Client: The target is a DUF3562 domain-containing protein from Mycobacteriaceae: MAAKTEEQVFTEIETRLTAKFADLPPARVTTVIDGARQQFAGSPIRDFVPLLVERRAEQELARLLADDAAR

The starting nanobody is: EVQLVESGGGLVQPGGSLTLSCAASGFTFSIYIMAWYRQAPGKKRELVAGILDDGTKIYMDSVKGRFTISRDNAKNSVYLQMNSLRAEDTAVYYCAAFDFRPGPRGSVTVYWGQGTLVTVSS

Predicted structure:
């Protein structure tokens, strides 16, 4: 039974990460998520893609906050 | 050379338990995503459980609460503890290793074991 589509899962990821990184503009969060999704767009195995995208996007967003703070 | 060798399959009664093991060699085990898939006759191979390199676990809905995936990086092994087995769990179970290489062209390499048969029958 397929409970959710991949797009529904990514909508949830975007909501969570936008809230978690509220100090960044929402458009920046969306851009980072989209970039992470592209890293796995060609994968024939989709079962892990949302988890990997969220992890990668979260790491990049954390890095962006750290870089902004160091300026 | 990458090798995945499953063991622990067999015949078991409904409600019984089995532990599947998968011994891996030929790659840096600790950085790979490991998973168990299963395939029943006439059906597509489906994900049963996965465990990421950071220890994050996922399960298909029908096995959640009954099956537990774990890994032992020191022994290059992944395990599937299967409890409260049902006839519908009858399938060939495959160990899989995934090398996801993110990047401009993003790629995945998948390695499969030979499979181990689990039969749940009265």
């Amino acid at each position: 039974m397929a409970a959710k589509t991949e797009e529904q899962v990514f909508t949830e990821i975007e909501t969570r990460l936008t809230a978690k990184f509220a100090d960044l503009p929402p458009a920046r969060v969306t851009t980072v998520i989209d970039g992470a999704r592209q890293q796995f767009a060609g994968s024939p195995i989709r079962d892990f893609v949302p988890l990997l995208v969220e992890r990668r996007a979260e790491q990049e967003l954390a890095r962006l906050l750290a870089d902004d703070a160091a300026r | 050379e990458v090798q995945l060798v499953e063991s622990g399959g067999g015949l078991v009664q409904p409600g019984g338990s089995l532990t599947l093991s998968c011994a891996a060699s030929g790659f840096t085990f600790s950085i790979y995503i490991m998973a168990w898939y299963r395939q029943a006759p006439g059906k597509k191979r489906e994900l049963v459980a996965g465990i990421l390199d950071d220890g994050t676990k996922i399960y298909m809905d029908s096995v959640k609460g009954r099956f537990t995936i774990s890994r032992d990086n020191a022994k290059n092994s992944v395990y599937l503890q299967m409890n409260s087995l049902r006839a519908e769990d009858t399938a060939v179970y495959y160990c899989a290793a995934f090398d996801f290489r993110p990047g401009p062209r993003g790629s995945v390499t998948v390695y499969w074991g030979q499979g181990t048969l689990v039969t749940v029958s009265s």

Consultant: All structures and replacement effects here are inferred from computational predictions, not measured.

Client: The first design combines D54→G in the binder's CDR2 with F98→L in CDR3. D54 forms a salt bridge with target R55, and F98 rests against target I45 and F48. What happens?

Consultant: It ranks better than the start and becomes the reference, the best design so far, on which we build. G54 only grazes R55, L98 keeps both hydrophobic partners, and binder F100 gains contact with target S43. Leucine may fit more comfortably, but the two effects cannot be separated.

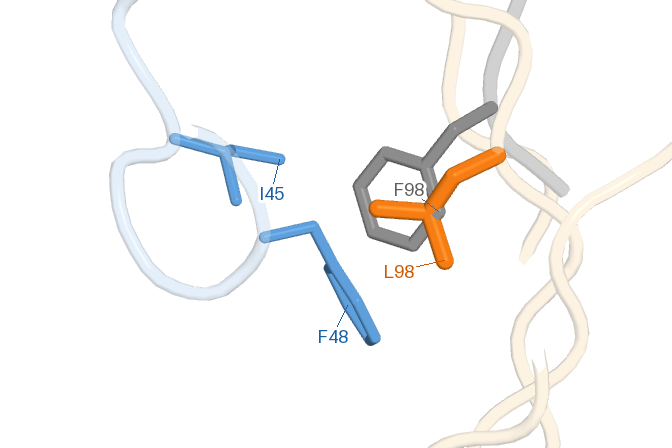
F98→L beside target I45 and F48, with the old side chain gray, the new one orange and target residues blue. Throughout, dashed lines are the polar contacts of just the one model drawn; the text counts only contacts that most of the models share.

Client: What about I33→F in CDR1, where isoleucine lies against target F48 and L52?

Consultant: The predicted effect is negative. No reliable pose emerges, so I can only suggest that the rigid ring is too bulky there.

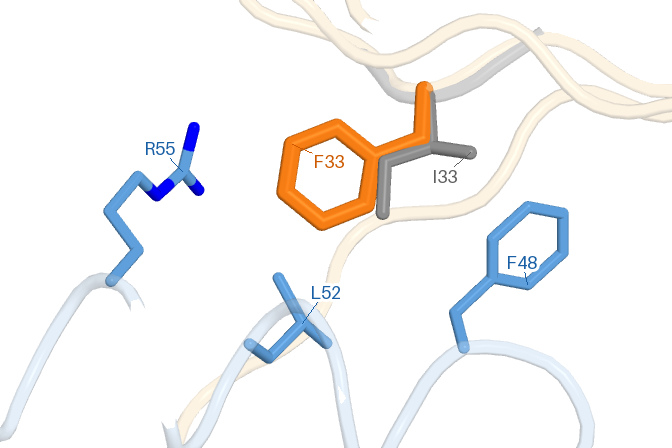
I33→F laid onto the earlier pose, with target F48, L52 and R55.

Client: Suppose I33→P comes with I58→K in CDR2, where isoleucine touches target F48 and L51.

Consultant: That ranks far worse, with no trustworthy pose. Proline might distort the CDR1 backbone, though this pair cannot show which replacement is responsible.

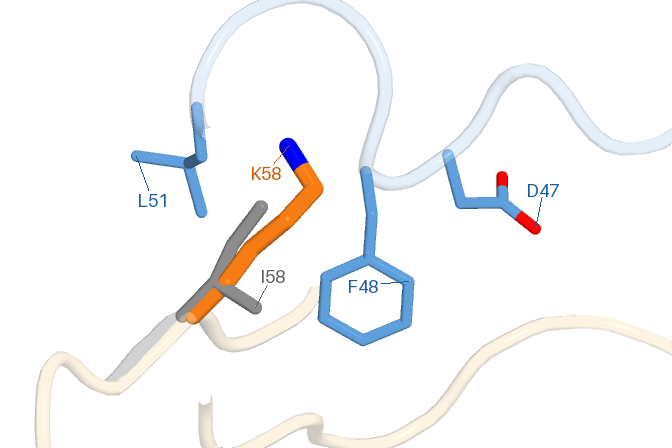
I58→K near target D47, F48 and L51.

Client: Binder A35, in CDR1, also meets target F48. How does A35→W fare?

Consultant: It is expected to hurt badly. The binder's placement is uncertain, but a space suited to a methyl group probably cannot hold an indole ring.

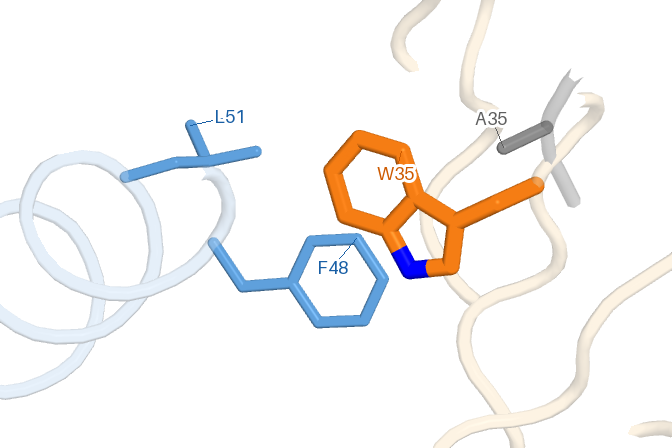
A35→W with target F48 and L51.

Client: And A35→W together with V108→W, replacing a CDR3 valine that sits against target P44 and I45?

Consultant: This also ranks far below the reference, without a dependable pose. A35→W alone is enough for a large drop, so we learn little about position 108.

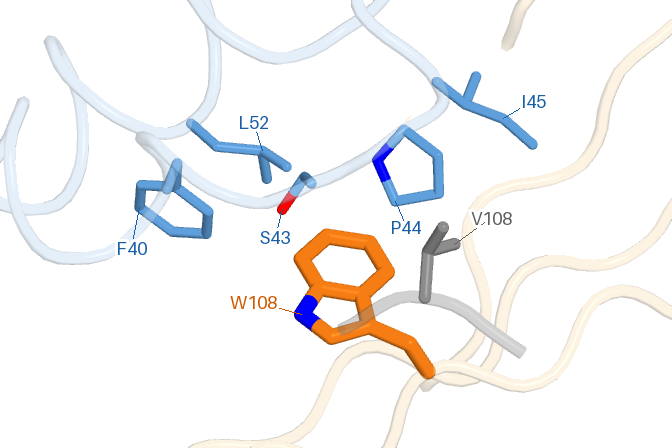
V108→W laid onto the earlier pose, with target residues including P44 and I45.

Client: In CDR3, F100 nestles among target F40, S43, I45, F48 and L52. What does F100→Y do?

Consultant: The modelled interaction gets stronger, and Y100 joins the reference. The ring keeps those contacts and adds a hydrogen bond to the backbone of target I45. The hydroxyl likely supplies a polar anchor without sacrificing aromatic packing.

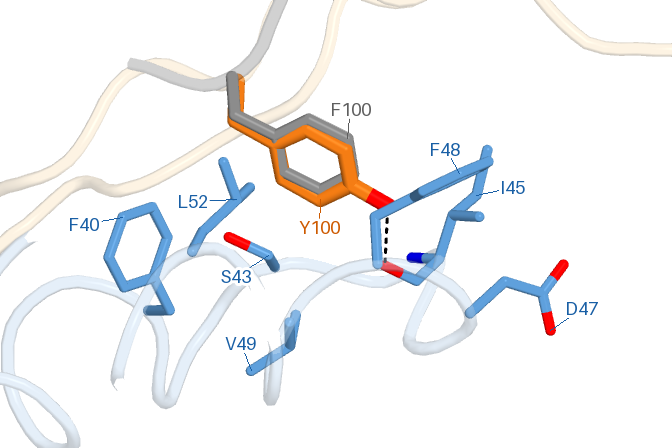
F100→Y amid target residues including F40, I45 and F48.

Client: Now take A35→V, next to target F48, with Y100→L, which replaces that tyrosine.

Consultant: The predicted effect is strongly negative, and the new contacts are unclear. Valine may crowd F48, while leucine lacks both ring and hydroxyl. Either or both could matter.

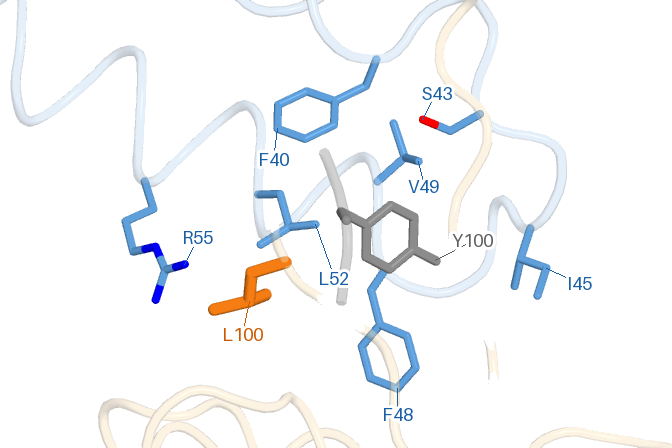
Y100→L laid onto the earlier pose, with target residues including F40, I45 and F48.

Client: V110 in CDR3 touches target I45. What comes of V110→I?

Consultant: The ranking is essentially unchanged, so the reference keeps valine. Isoleucine meets the same residue, and its extra carbon apparently adds little.

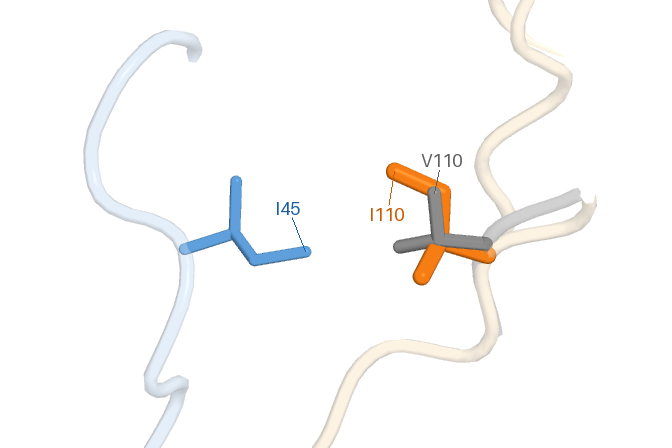
V110→I beside target I45.

Client: G106 in CDR3 only brushes target Q39, G42 and S43. How about G106→L?

Consultant: The modelled interaction gets much weaker. Leucine merely skims the target from Q39 to S43. Meanwhile, binder Y100 loses contact with S43, P102 no longer rests on Q39, and G103 loses its backbone hydrogen bond to Q39. The added bulk seems to unseat the CDR3 loop.

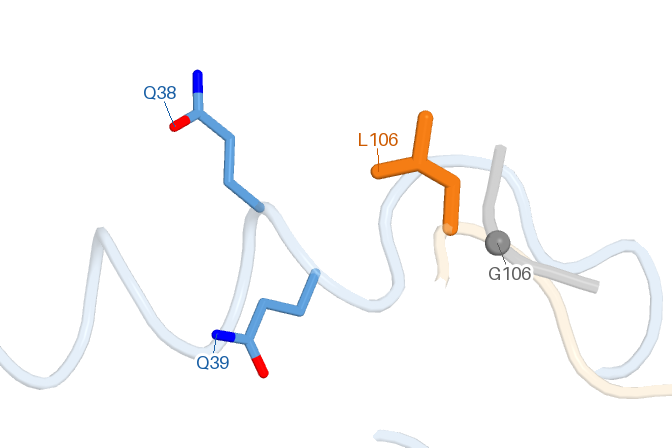
G106→L near target Q38 and Q39.

Client: What if I58→K, beside target F48 and L51, is paired with Y100→F, removing the hydroxyl near target I45?

Consultant: It ranks about level, and the reference stays. K58 touches L51 and hydrogen-bonds to the backbone of target D47, while F100 lacks the I45 bond and the contact with target F40. A gain and a loss may be cancelling.

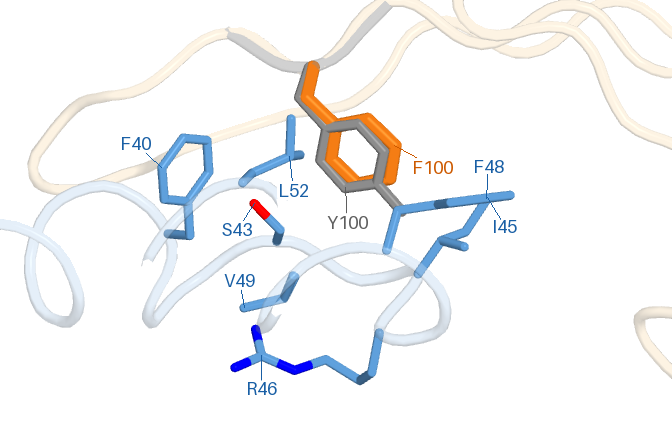
Y100→F with target residues including F40, S43 and I45.

Client: And Y100→F with I33→T, at the isoleucine contacting target F48 and L52?

Consultant: That pair is expected to hurt greatly, and its pose is unresolved. Smaller, polar threonine may cover those hydrophobic residues poorly, compounding the loss of the tyrosine hydroxyl.

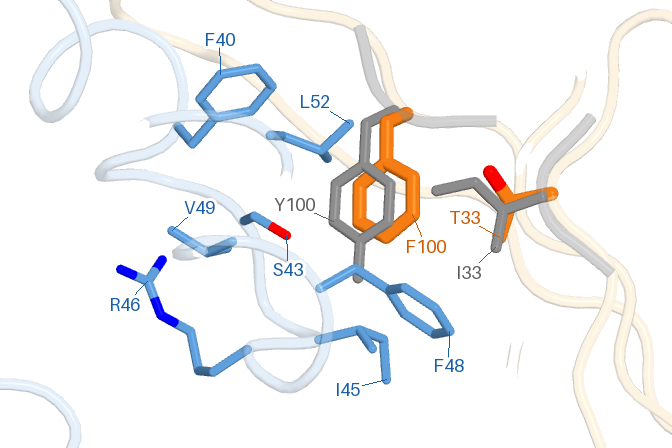
Y100→F and I33→T, with target residues including I45, F48 and L52.

Client: Back at binder G106, with its faint contacts around target G42, what does G106→Y give?

Consultant: It ranks worse. Tyrosine lies against target A41 and G42 and hydrogen-bonds to the G42 backbone, so the contacts do not explain the decline.

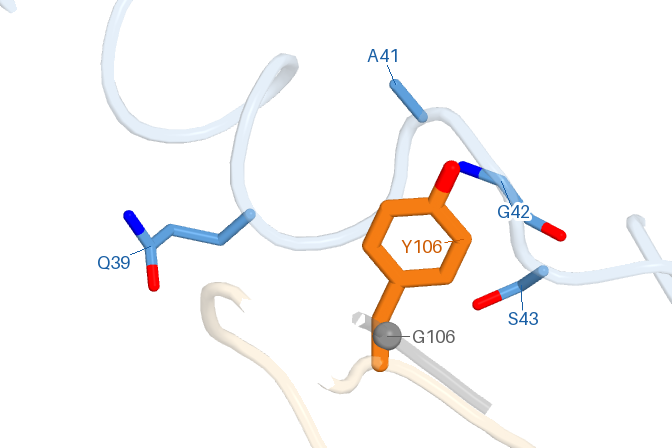
G106→Y beside target Q39, A41, G42 and S43.

Client: P102 in CDR3 rests on target Q39, F40 and R56. What is predicted for P102→W?

Consultant: A much weaker modelled interaction. Tryptophan hardly reaches R56, binder Y100 loses its packing with target S43 and I45, and the backbone bond between binder G103 and Q39 disappears. The loop probably shifts.

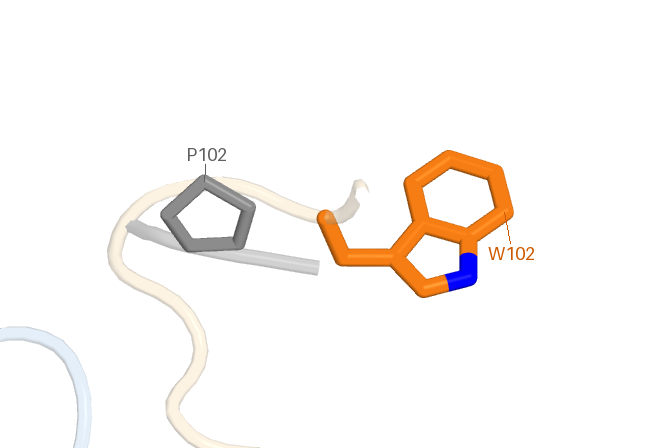
P102→W, with the old binder laid onto the new pose.

Client: How does P102→L compare, at the same proline?

Consultant: It too ranks far worse than the reference. Leucine finds no lasting target contact, and the same Y100 and G103 interactions vanish. Two different side chains causing the same losses suggests that proline's compact, constrained ring shapes the loop.

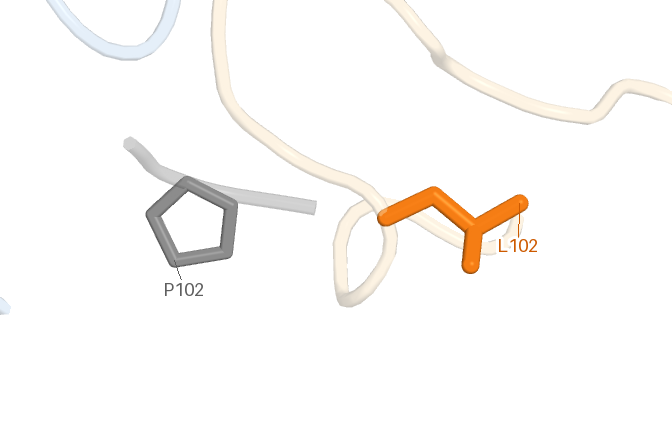
P102→L, with the old binder superimposed on the new pose.

Client: What about I58→V, shortening the side chain against target F48 and L51?

Consultant: The predicted effect is neutral, leaving the reference as it is. Valine reaches both partners, so isoleucine's additional carbon appears dispensable.

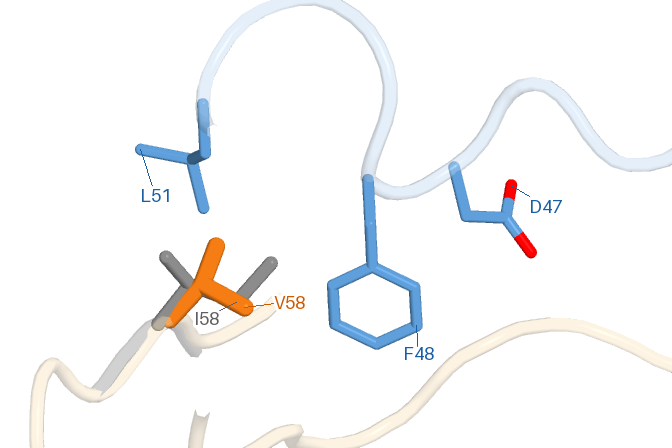
I58→V with target D47, F48 and L51.

Client: And I58→K on its own, at that same spot?

Consultant: It is expected to help, and K58 enters the reference. Lysine retains the F48 and L51 contacts and hydrogen-bonds to the backbone of target D47. Its hydrocarbon stem likely stands in for isoleucine while its amine adds an anchor. This points to proline as the problem in the earlier pairing with I33→P.

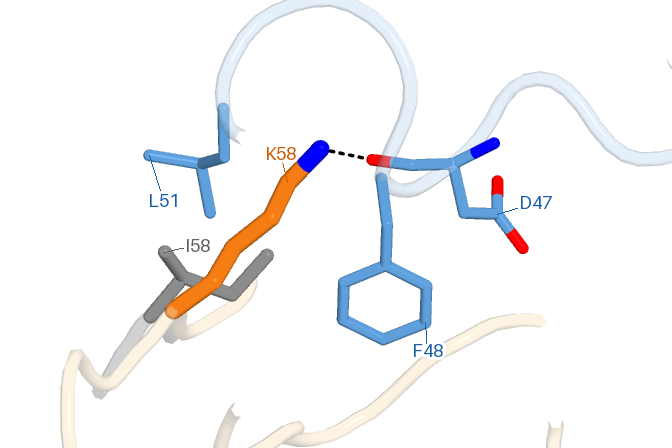
I58→K alongside target D47, F48 and L51.

Client: Consider G54→D with G106→S. The first glycine scarcely meets target R55, and the second lightly touches target Q39, G42 and S43.

Consultant: The design ranks better, and both replacements carry forward. D54 lies against R55 and restores the salt bridge. S106 contacts target F40 and G42 and hydrogen-bonds to the G42 and S43 backbone, while binder Y100 gains target V49. Charge pairing and a small polar group along the target loop are both plausible contributors, but neither is isolated.

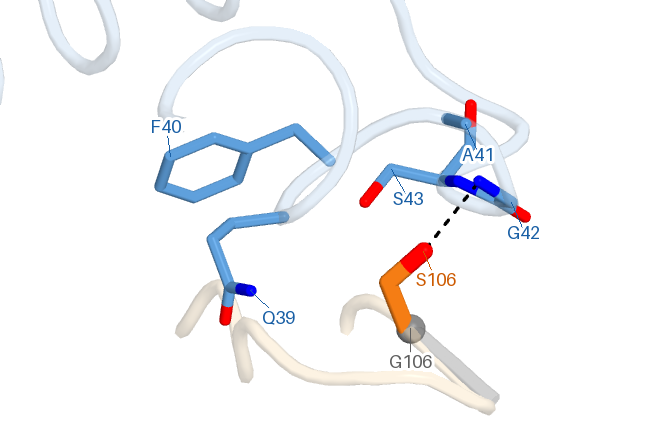
G106→S beside target Q39, F40, A41, G42 and S43.

Client: What does A35→Y do at the alanine facing target F48?

Consultant: The predicted effect is sharply negative, so alanine stays. There is no reliable pose to inspect, but crowding would fit with the designs carrying tryptophan or valine here.

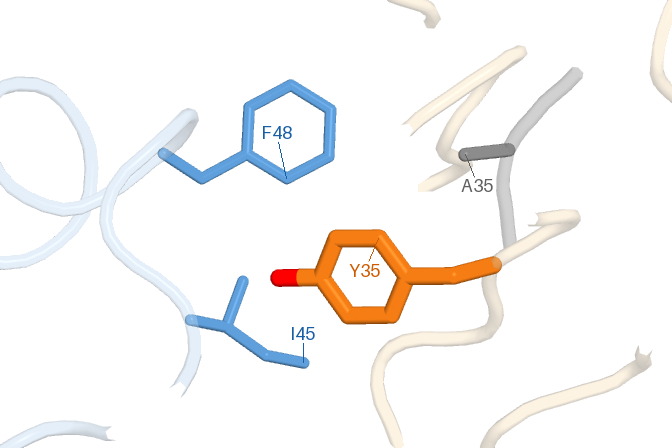
A35→Y near target I45 and F48.

Client: Which design is best overall?

Consultant: The one carrying I58→K, F98→L, F100→Y and G106→S, with D54 as in the start. It ranks far better than the starting nanobody, and its interface is predicted with confidence: EVQLVESGGGLVQPGGSLTLSCAASGFTFSIYIMAWYRQAPGKKRELVAGILDDGTKKYMDSVKGRFTISRDNAKNSVYLQMNSLRAEDTAVYYCAALDYRPGPRSSVTVYWGQGTLVTVSS

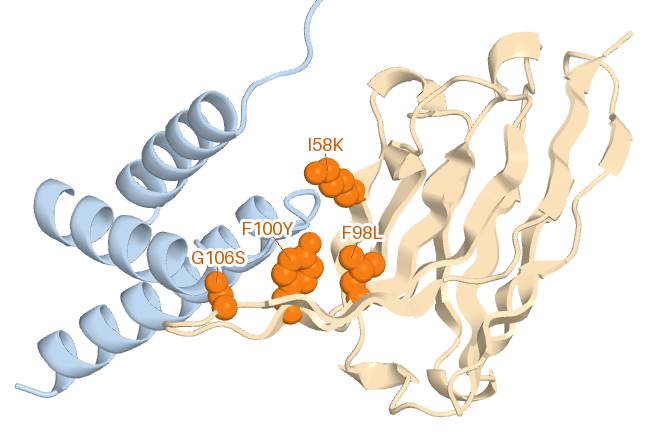
The whole final complex, with the target pale blue, the binder pale orange and side chains differing from the start as orange spheres.

Client: So what does this target want from a binder?

Consultant: The predictions favor close hydrophobic packing around target F48 and its neighbors I45, L51 and L52. Binder I33, A35, L47, L52 and L98 supply it, with V108 and V110 against the target loop at I45.

They also favor side chains that pack while hydrogen-bonding to the target's backbone: tyrosine at binder position 100, lysine at 58 and possibly serine at 106. Around these, binder D53 and D54 pair with target R55, binder Y37 bonds to target D47, and binder P102 appears to position G103 against target Q39.

On the binder, the predictions argue against enlarging A35, exchanging I33 for phenylalanine, proline or probably threonine, replacing P102, or putting a bulky residue at 106.